Fitting a nanobody to a helix and an open backbone edge on Daro_0503

The site on the bacterial UPF0102 protein Daro_0503 poses a mixed chemical problem. A helix displays greasy and polar side chains side by side, then gives way to a loop and strand with exposed backbone and acidic residues. A binder has to cover the hydrocarbon while replacing the water it strips from the polar groups. All structures and effects here are computational, with each outcome decided by a predicted interface rather than an assay.

Target: MQVKANDTTTARGREAEDRAARHLERGGLRVVERNFRIRGGEIDLICRDGKGLVFVEVRQRSRSDFGGAGASITAGKRRRIVLAAQHYLLGKPDCDCRFDCVLIDGEQLEWIKHAFSADD

Starting nanobody: QVQLQESGGGLVQPGGSLRLSCAASGRTSGIVNMSWFRQAPGKEREFVAVAFKILNGTFYADSVQGRFTVSRDDAKNTVYLQMNSLKPEDTAVYYCAILVSESPNRYRNYWGQGTQVTVSA

The predicted pose of the binder on its target:
Amino acid sequence: MQVKANDTTTARGREAEDRAARHLERGGLRVVERNFRIRGGEIDLICRDGKGLVFVEVRQRSRSDFGGAGASITAGKRRRIVLAAQHYLLGKPDCDCRFDCVLIDGEQLEWIKHAFSADD
Amino acid sequence: QVQLQESGGGLVQPGGSLRLSCAASGRTSGIVNMSWFRQAPGKEREFVAVAFKILNGTFYADSVQGRFTVSRDDAKNTVYLQMNSLKPEDTAVYYCAILVSESPNRYRNYWGQGTQVTVSA
Repeated sequence: MQVKANDTTTARGREAEDRAARHLERGGLRVVERNFRIRGGEIDLICRDGKGLVFVEVRQRSRSDFGGAGASITAGKRRRIVLAAQHYLLGKPDCDCRFDCVLIDGEQLEWIKHAFSADD
Repeated sequence: QVQLQESGGGLVQPGGSLRLSCAASGRTSGIVNMSWFRQAPGKEREFVAVAFKILNGTFYADSVQGRFTVSRDDAKNTVYLQMNSLKPEDTAVYYCAILVSESPNRYRNYWGQGTQVTVSA
């Protein structure tokens, strides 16, 4: 009897996040936090790029995405990410920051730098 | 290029109230949140409360939730902290901080000089 089916989505999300993290680190970033959450916002990965911070959304395309979800992140989701980033920055040293996206489509992975700005 | 001035600190008995104010002046465009931190002697500075411009969101440290209320007056670039039901453990120097978006890809925190709050019998 298959009793563990409800854990499959969490395991796939963690696997996608791990793939994204490894790819970002090969690209020179250092992952410093995962799954940062506050009331009203969340960030999948927070990375250092030298002195700067990179807030990363990890998206996984499903088979039902006929038009390809691509890097498009809804305005509502962008606001949630920006809120969480601004909370993360409380009390921290000055730094540059950007918002990236890692899109996973089956075995393909695309790292989109500057996927959006806080003012989008 | 931003100056912060805290006021409202003082000596108060346990159970009492104080209201702190912090006015920002100078190049205040781009303020995205205004916050309060505190530092007790021998301890690291800790977060107390923040008021975001977005959604008028407010967040509090667990130790002050329900007792403190943060608010802001954007026309005056001023943040307030109403502190009720004060306890001796609230004794600290209270610092105002603002987070400023200097560009879409750069944030900077600015800090005030602090105001002393002392809660003792």

Residues are numbered sequentially along each chain, not by an antibody scheme. At the start, the nanobody's CDR2 lies against the target's helix around L83, Q86 and H87, framework residues cover L90 and G91, and CDR3 runs beside D94 to C97. Every substitution is in the nanobody, and each step is compared with the reference, the best design so far.

1. V50T/R106K changes a CDR2 valine resting on the target's L90 and a CDR3 arginine that forms a salt bridge with D96. The pair is predicted to bind better and becomes the reference. T50 still meets L90, while K106 only grazes C95 and D96. Elsewhere, the nanobody's Y107 gains a hydrogen bond to Q86, and its N109 to the G91 backbone. These bonds may account for the gain, but this step cannot say which substitution is responsible.

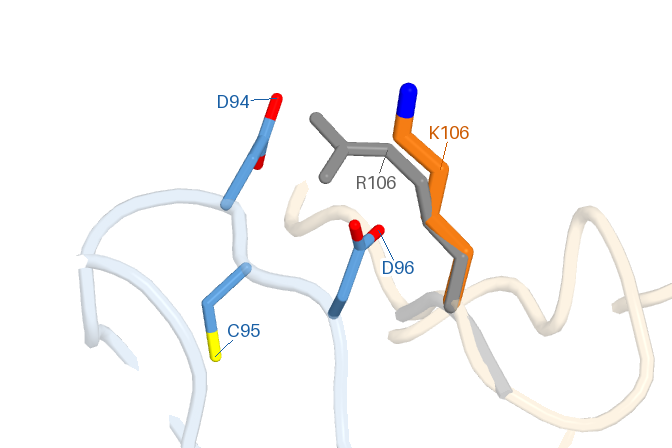
R106K beside the target's D94, C95 and D96, with the old side chain gray, the new one orange and target residues blue. Only one of the repeated predictions is pictured each time, with dashes for its possible hydrogen bonds; some don't hold up in repeat predictions, and the text doesn't count them.

2. L55N/F59M replaces two hydrophobic CDR2 residues: L55 touches the target's R79, R80 and L83, and F59 touches I38, R39, L83 and H87. Predicted affinity decreases, so both are discarded. N55 finds no lasting partner, and M59 keeps only I38 and H87. Less nonpolar surface is probably buried, though the cost cannot be divided between the two.

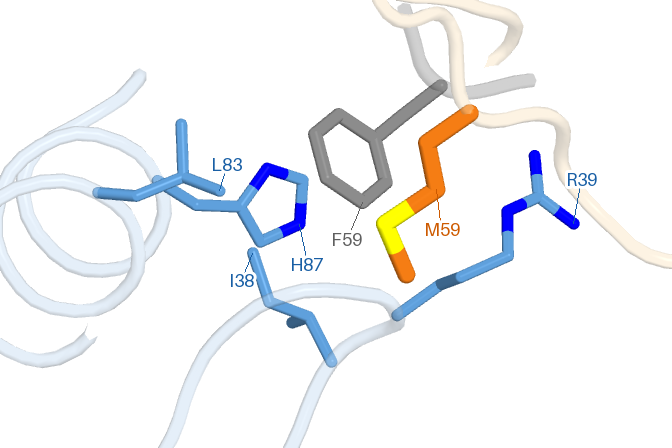
F59M with the target's I38, R39, L83 and H87.

3. F59W/N109E alters the same phenylalanine along with a CDR3 asparagine. N109 sits against the target's G91 and hydrogen-bonds to the backbone of L89, G91 and K92, while its own backbone bonds to D94. The modelled interface deteriorates sharply, and the reference stands. The complex is too uncertain for new contacts to be read. Glutamate cannot donate hydrogen bonds as an amide does, and tryptophan may be too bulky, but either explanation is conjecture.

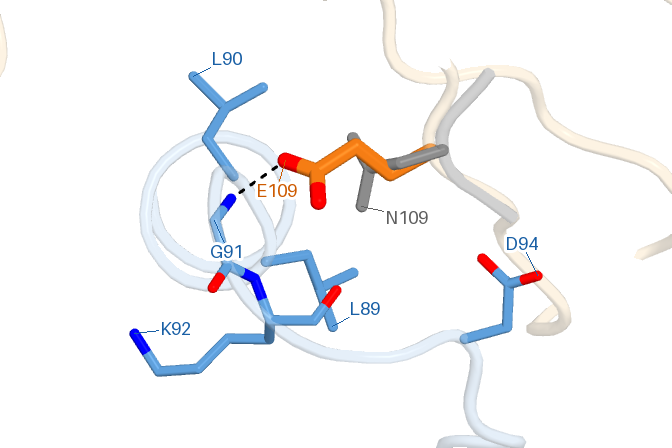
N109E at the target's L89, L90, G91, K92 and D94.

4. F52H swaps a CDR2 ring that lies across the target's L83, Q86, H87 and L90. The design is predicted to bind better, and H52 is carried forward. Histidine keeps the L83 contact and hydrogen-bonds to Q86. The nanobody's N33 and L99 now reach L90, and P104 reaches D119, although I54 and L55 lose some contact with the helix. A small ring with polar nitrogens seems well suited to a spot between a leucine and a glutamine.

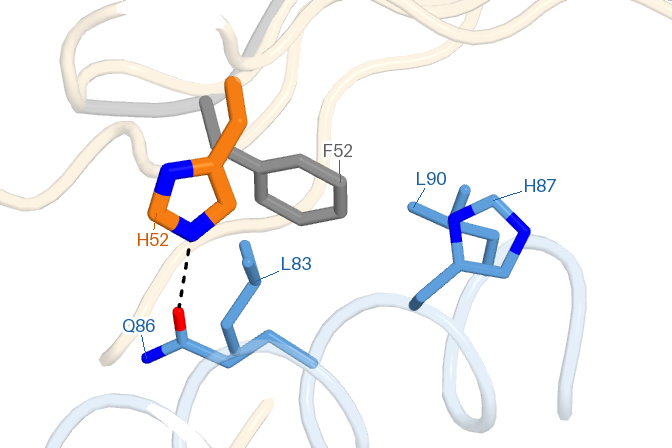
F52H among the target's L83, Q86, H87 and L90.

5. K106R puts arginine back where lysine just brushes the target's C95 and D96. Predicted affinity is essentially unchanged, so the reference keeps K106. The arginine restores the D96 salt bridge and touches D94 and C95. An exposed ion pair may earn little once it has paid for shedding water. The result also hints that V50T was the useful half of step 1.

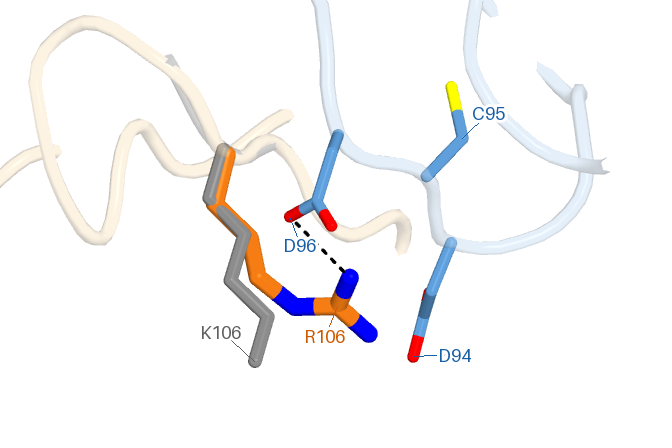
K106R near the target's D94, C95 and D96.

6. V32T/T50V exchanges similarly shaped side chains at two places, V32 in CDR1 against the target's Q86 and T50 against L90. This version is predicted to bind worse and is dropped. Both new residues keep those partners, but the nanobody's H52 switches its hydrogen bond from Q86 to H87, L99 loses L90, and N109 loses its bond to G91. Threonine at 50 may help position its neighbours, which would agree with step 1, though V32T could equally be at fault here.

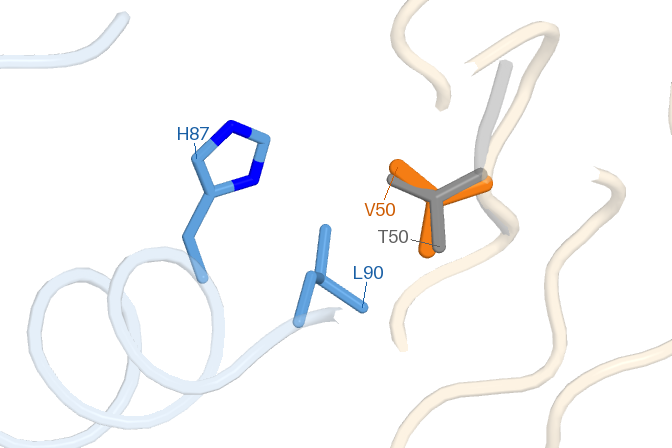
T50V with the target's H87 and L90.

7. N56Y/N105T changes two asparagines that bond through their main chains, N56 in CDR2 to the target's R39 and N105 in CDR3 to the backbone of C97. The modelled interface holds steady, and neither is adopted. Y56 and T105 make the same bonds, and the nanobody's K106 picks up a salt bridge to D96. Main-chain bonds can survive a change of side chain, which likely explains the tolerance.

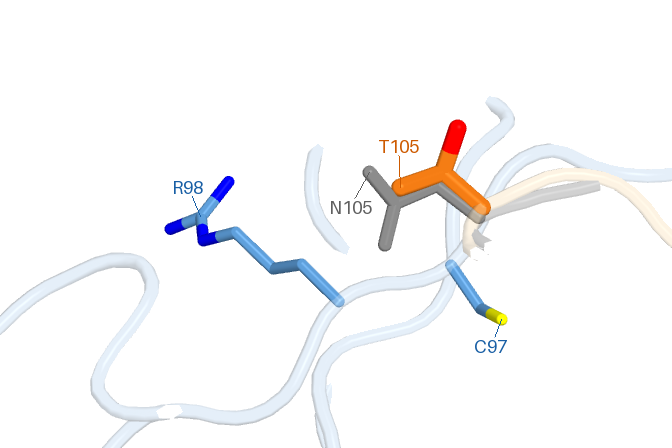
N105T alongside the target's C97 and R98.

8. P104H/R108Q acts on CDR3, where P104 touches the target's D119 and R108 forms a salt bridge with D94. The design is predicted to bind about as well as the reference, which stays. H104 hydrogen-bonds to D119, and Q108 to D94. Either the effects cancel or both are small, but a positive charge at 108 appears dispensable.

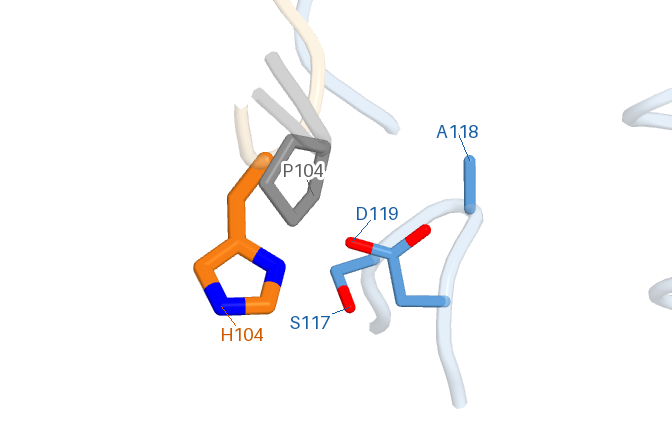
P104H near the target's S117, A118 and D119.

9. T58I replaces a CDR2 threonine whose backbone hydrogen-bonds to the target's R39. Predicted affinity stays level, and T58 remains. Isoleucine preserves the bond and adds no contact, so its extra hydrocarbon apparently has nothing to cover.

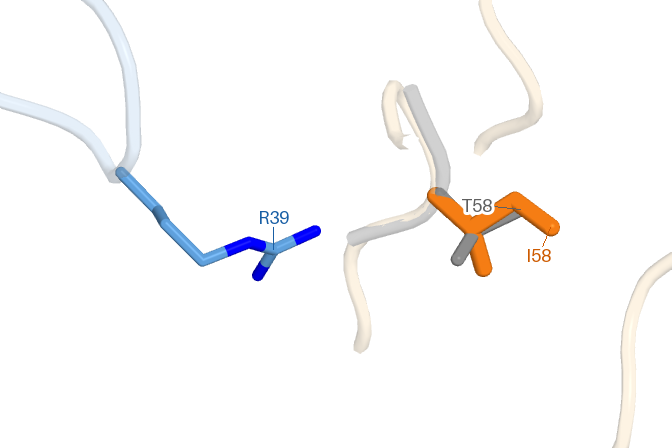
T58I beside the target's R39.

10. H52F/T58L removes the histidine that touches the target's L83 and bonds to Q86, together with the threonine whose backbone meets R39. The modelled interface deteriorates, and the pair is set aside. L58 retains the backbone bond, while F52 spreads over L83, Q86, H87 and L90 without a hydrogen bond. Given steps 4 and 9, H52F is the likelier cause: broader contact does not seem to make up for the lost polar match.

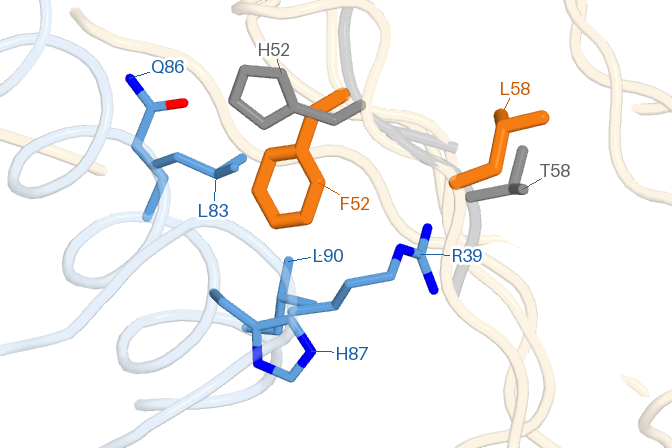
H52F/T58L with the target's R39, L83, Q86, H87 and L90.

11. N109Y changes only the asparagine that bonds to the backbone of the target's L89, G91 and K92. It is predicted to bind far worse, so N109 stays. Tyrosine touches L90 and makes a main-chain bond to D94, but the bonds to L89, G91 and K92 are gone. The nanobody's N33 and F37 also lose L90, and H52 shifts its hydrogen bond to H87. A compact amide can probably satisfy the backbone at the helix end in a way that a large ring cannot, nor perhaps the glutamate of step 3.

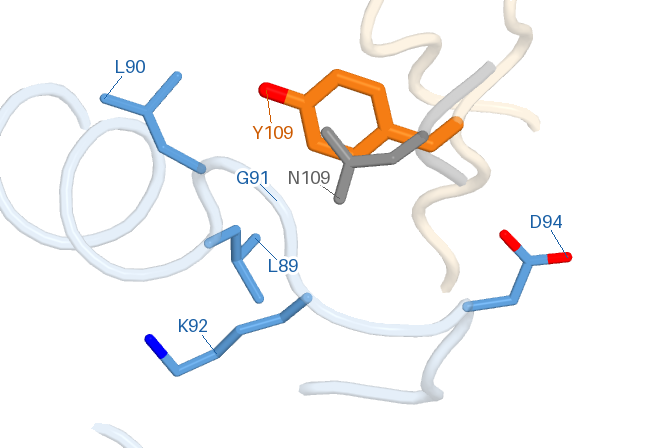
N109Y at the target's L89, L90, G91, K92 and D94.

12. N56D/F59Y revisits CDR2, where N56 bonds through its backbone to the target's R39 and F59 lies against I38, R39 and H87. There is no clear change in predicted affinity, and the reference is retained. D56 keeps the bond without forming a salt bridge. Y59 preserves the ring's contacts and adds a hydrogen bond to the R39 backbone, which may merely replace one made by water.

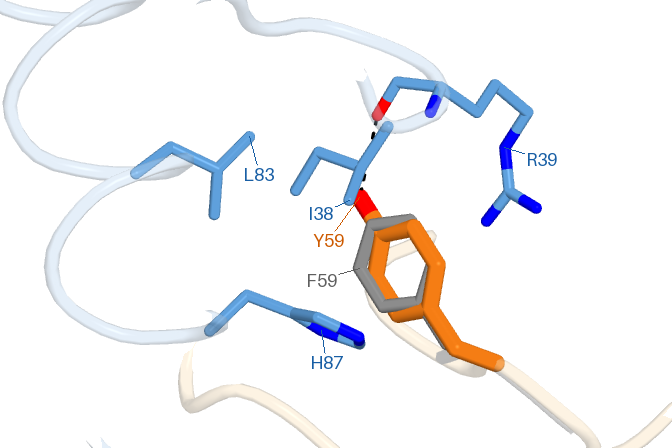
F59Y among the target's I38, R39, L83 and H87.

13. K106R/R108S changes the lysine that skims the target's C95 and D96 and the arginine paired with D94. The modelled interface improves, making this the new reference. R106 forms the D96 salt bridge and S108 hydrogen-bonds to D94, while the nanobody's N105 gains a bond to the C97 backbone and N109 a main-chain bond to D94. Since K106R alone made no difference in step 5, R108S seems to tip the balance, at least alongside R106. Serine may let CDR3 settle closer than the longer arginine or glutamine does.

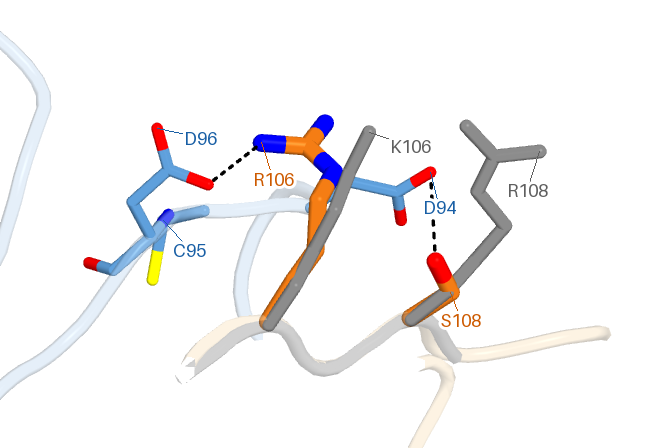
K106R/R108S with the target's D94, C95 and D96.

14. T58E places an acid at the position whose backbone bonds to the target's R39. The design is predicted to bind no better and no worse, so threonine is kept. E58 makes the same bond and no salt bridge. As with isoleucine and leucine, the contact seems to belong to the main chain.

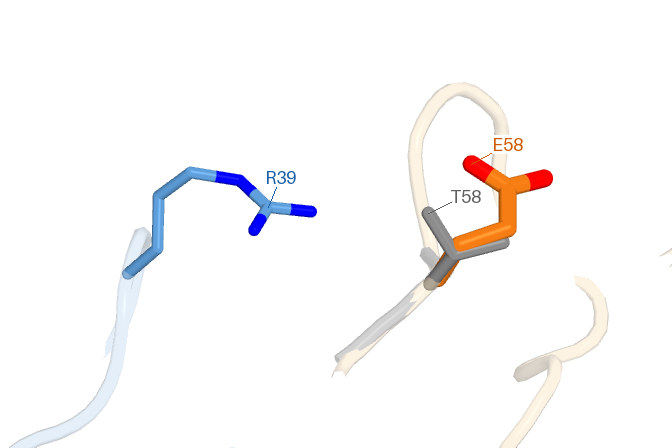
T58E beside the target's R39.

15. H52Y/Y107W enlarges two rings that both hydrogen-bond to the target's Q86. H52 also touches L83, while Y107 lies against L89 and C97 and pairs backbones with C95. Predicted affinity decreases steeply, and neither substitution is kept. Y52 bonds to H87 instead, and W107 holds its other contacts and reaches A118 but no longer bonds to Q86. The nanobody's N56 also loses R39, and P104 loses D119. Lost bonds to Q86 and added bulk are plausible causes, though neither substitution can be blamed alone.

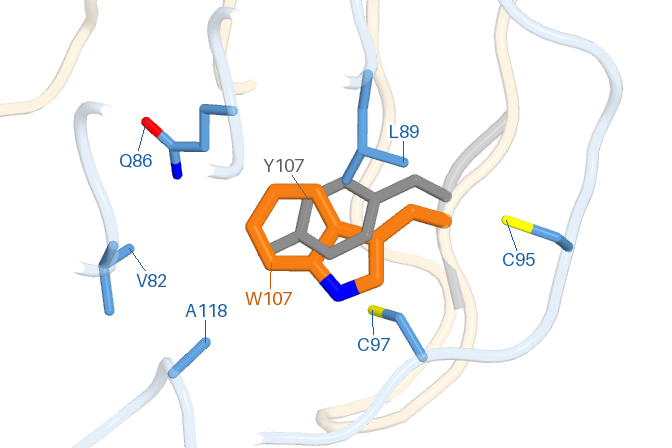
Y107W among the target's V82, Q86, L89, C95, C97 and A118.

The best design is that of step 13. It carries V50T/F52H/R108S, with position 106 back at arginine, and is predicted to bind far better than the start, with a confidently modelled interface.

Final nanobody: QVQLQESGGGLVQPGGSLRLSCAASGRTSGIVNMSWFRQAPGKEREFVATAHKILNGTFYADSVQGRFTVSRDDAKNTVYLQMNSLKPEDTAVYYCAILVSESPNRYSNYWGQGTQVTVSA

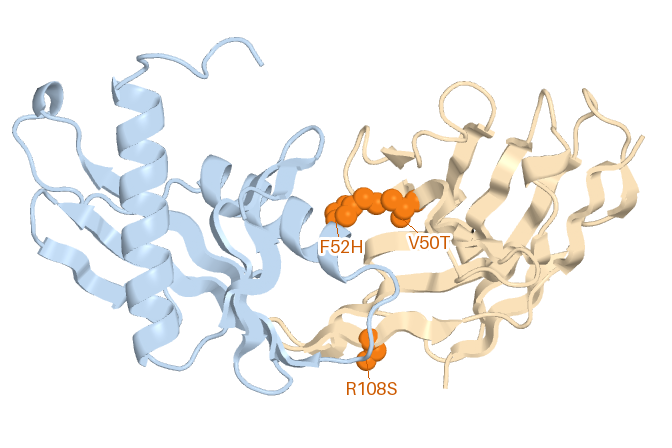
The final complex, with the target pale blue, the nanobody pale orange and side chains that differ from the start as orange spheres.

The predictions favor a binder that combines hydrophobic cover with well-placed polar groups. On the nanobody, that means asparagine at 109 for the backbone of the target's L89, G91 and K92, and histidine at 52 for L83 and Q86. Tyrosine at 107 also bonds to Q86 and, with residue 105, pairs with the backbone at C95 and C97. The target's L90 is covered by the nanobody's N33, F37, F47, L99 and T50, with threonine tentatively preferred to valine at 50. Phenylalanine or tyrosine at 59 suits the target's I38, R39 and H87, and serine at 108 with arginine at 106 suits D94 and D96.

Positions 56, 58 and 105 appear tolerant, and an added salt bridge or hydrogen bond does not by itself raise predicted affinity. The predictions argue against a bulky ring at 109 or phenylalanine at 52 and, less certainly because they come from paired substitutions, against an acid at 109, larger rings at 52 and 107, or methionine or tryptophan at 59.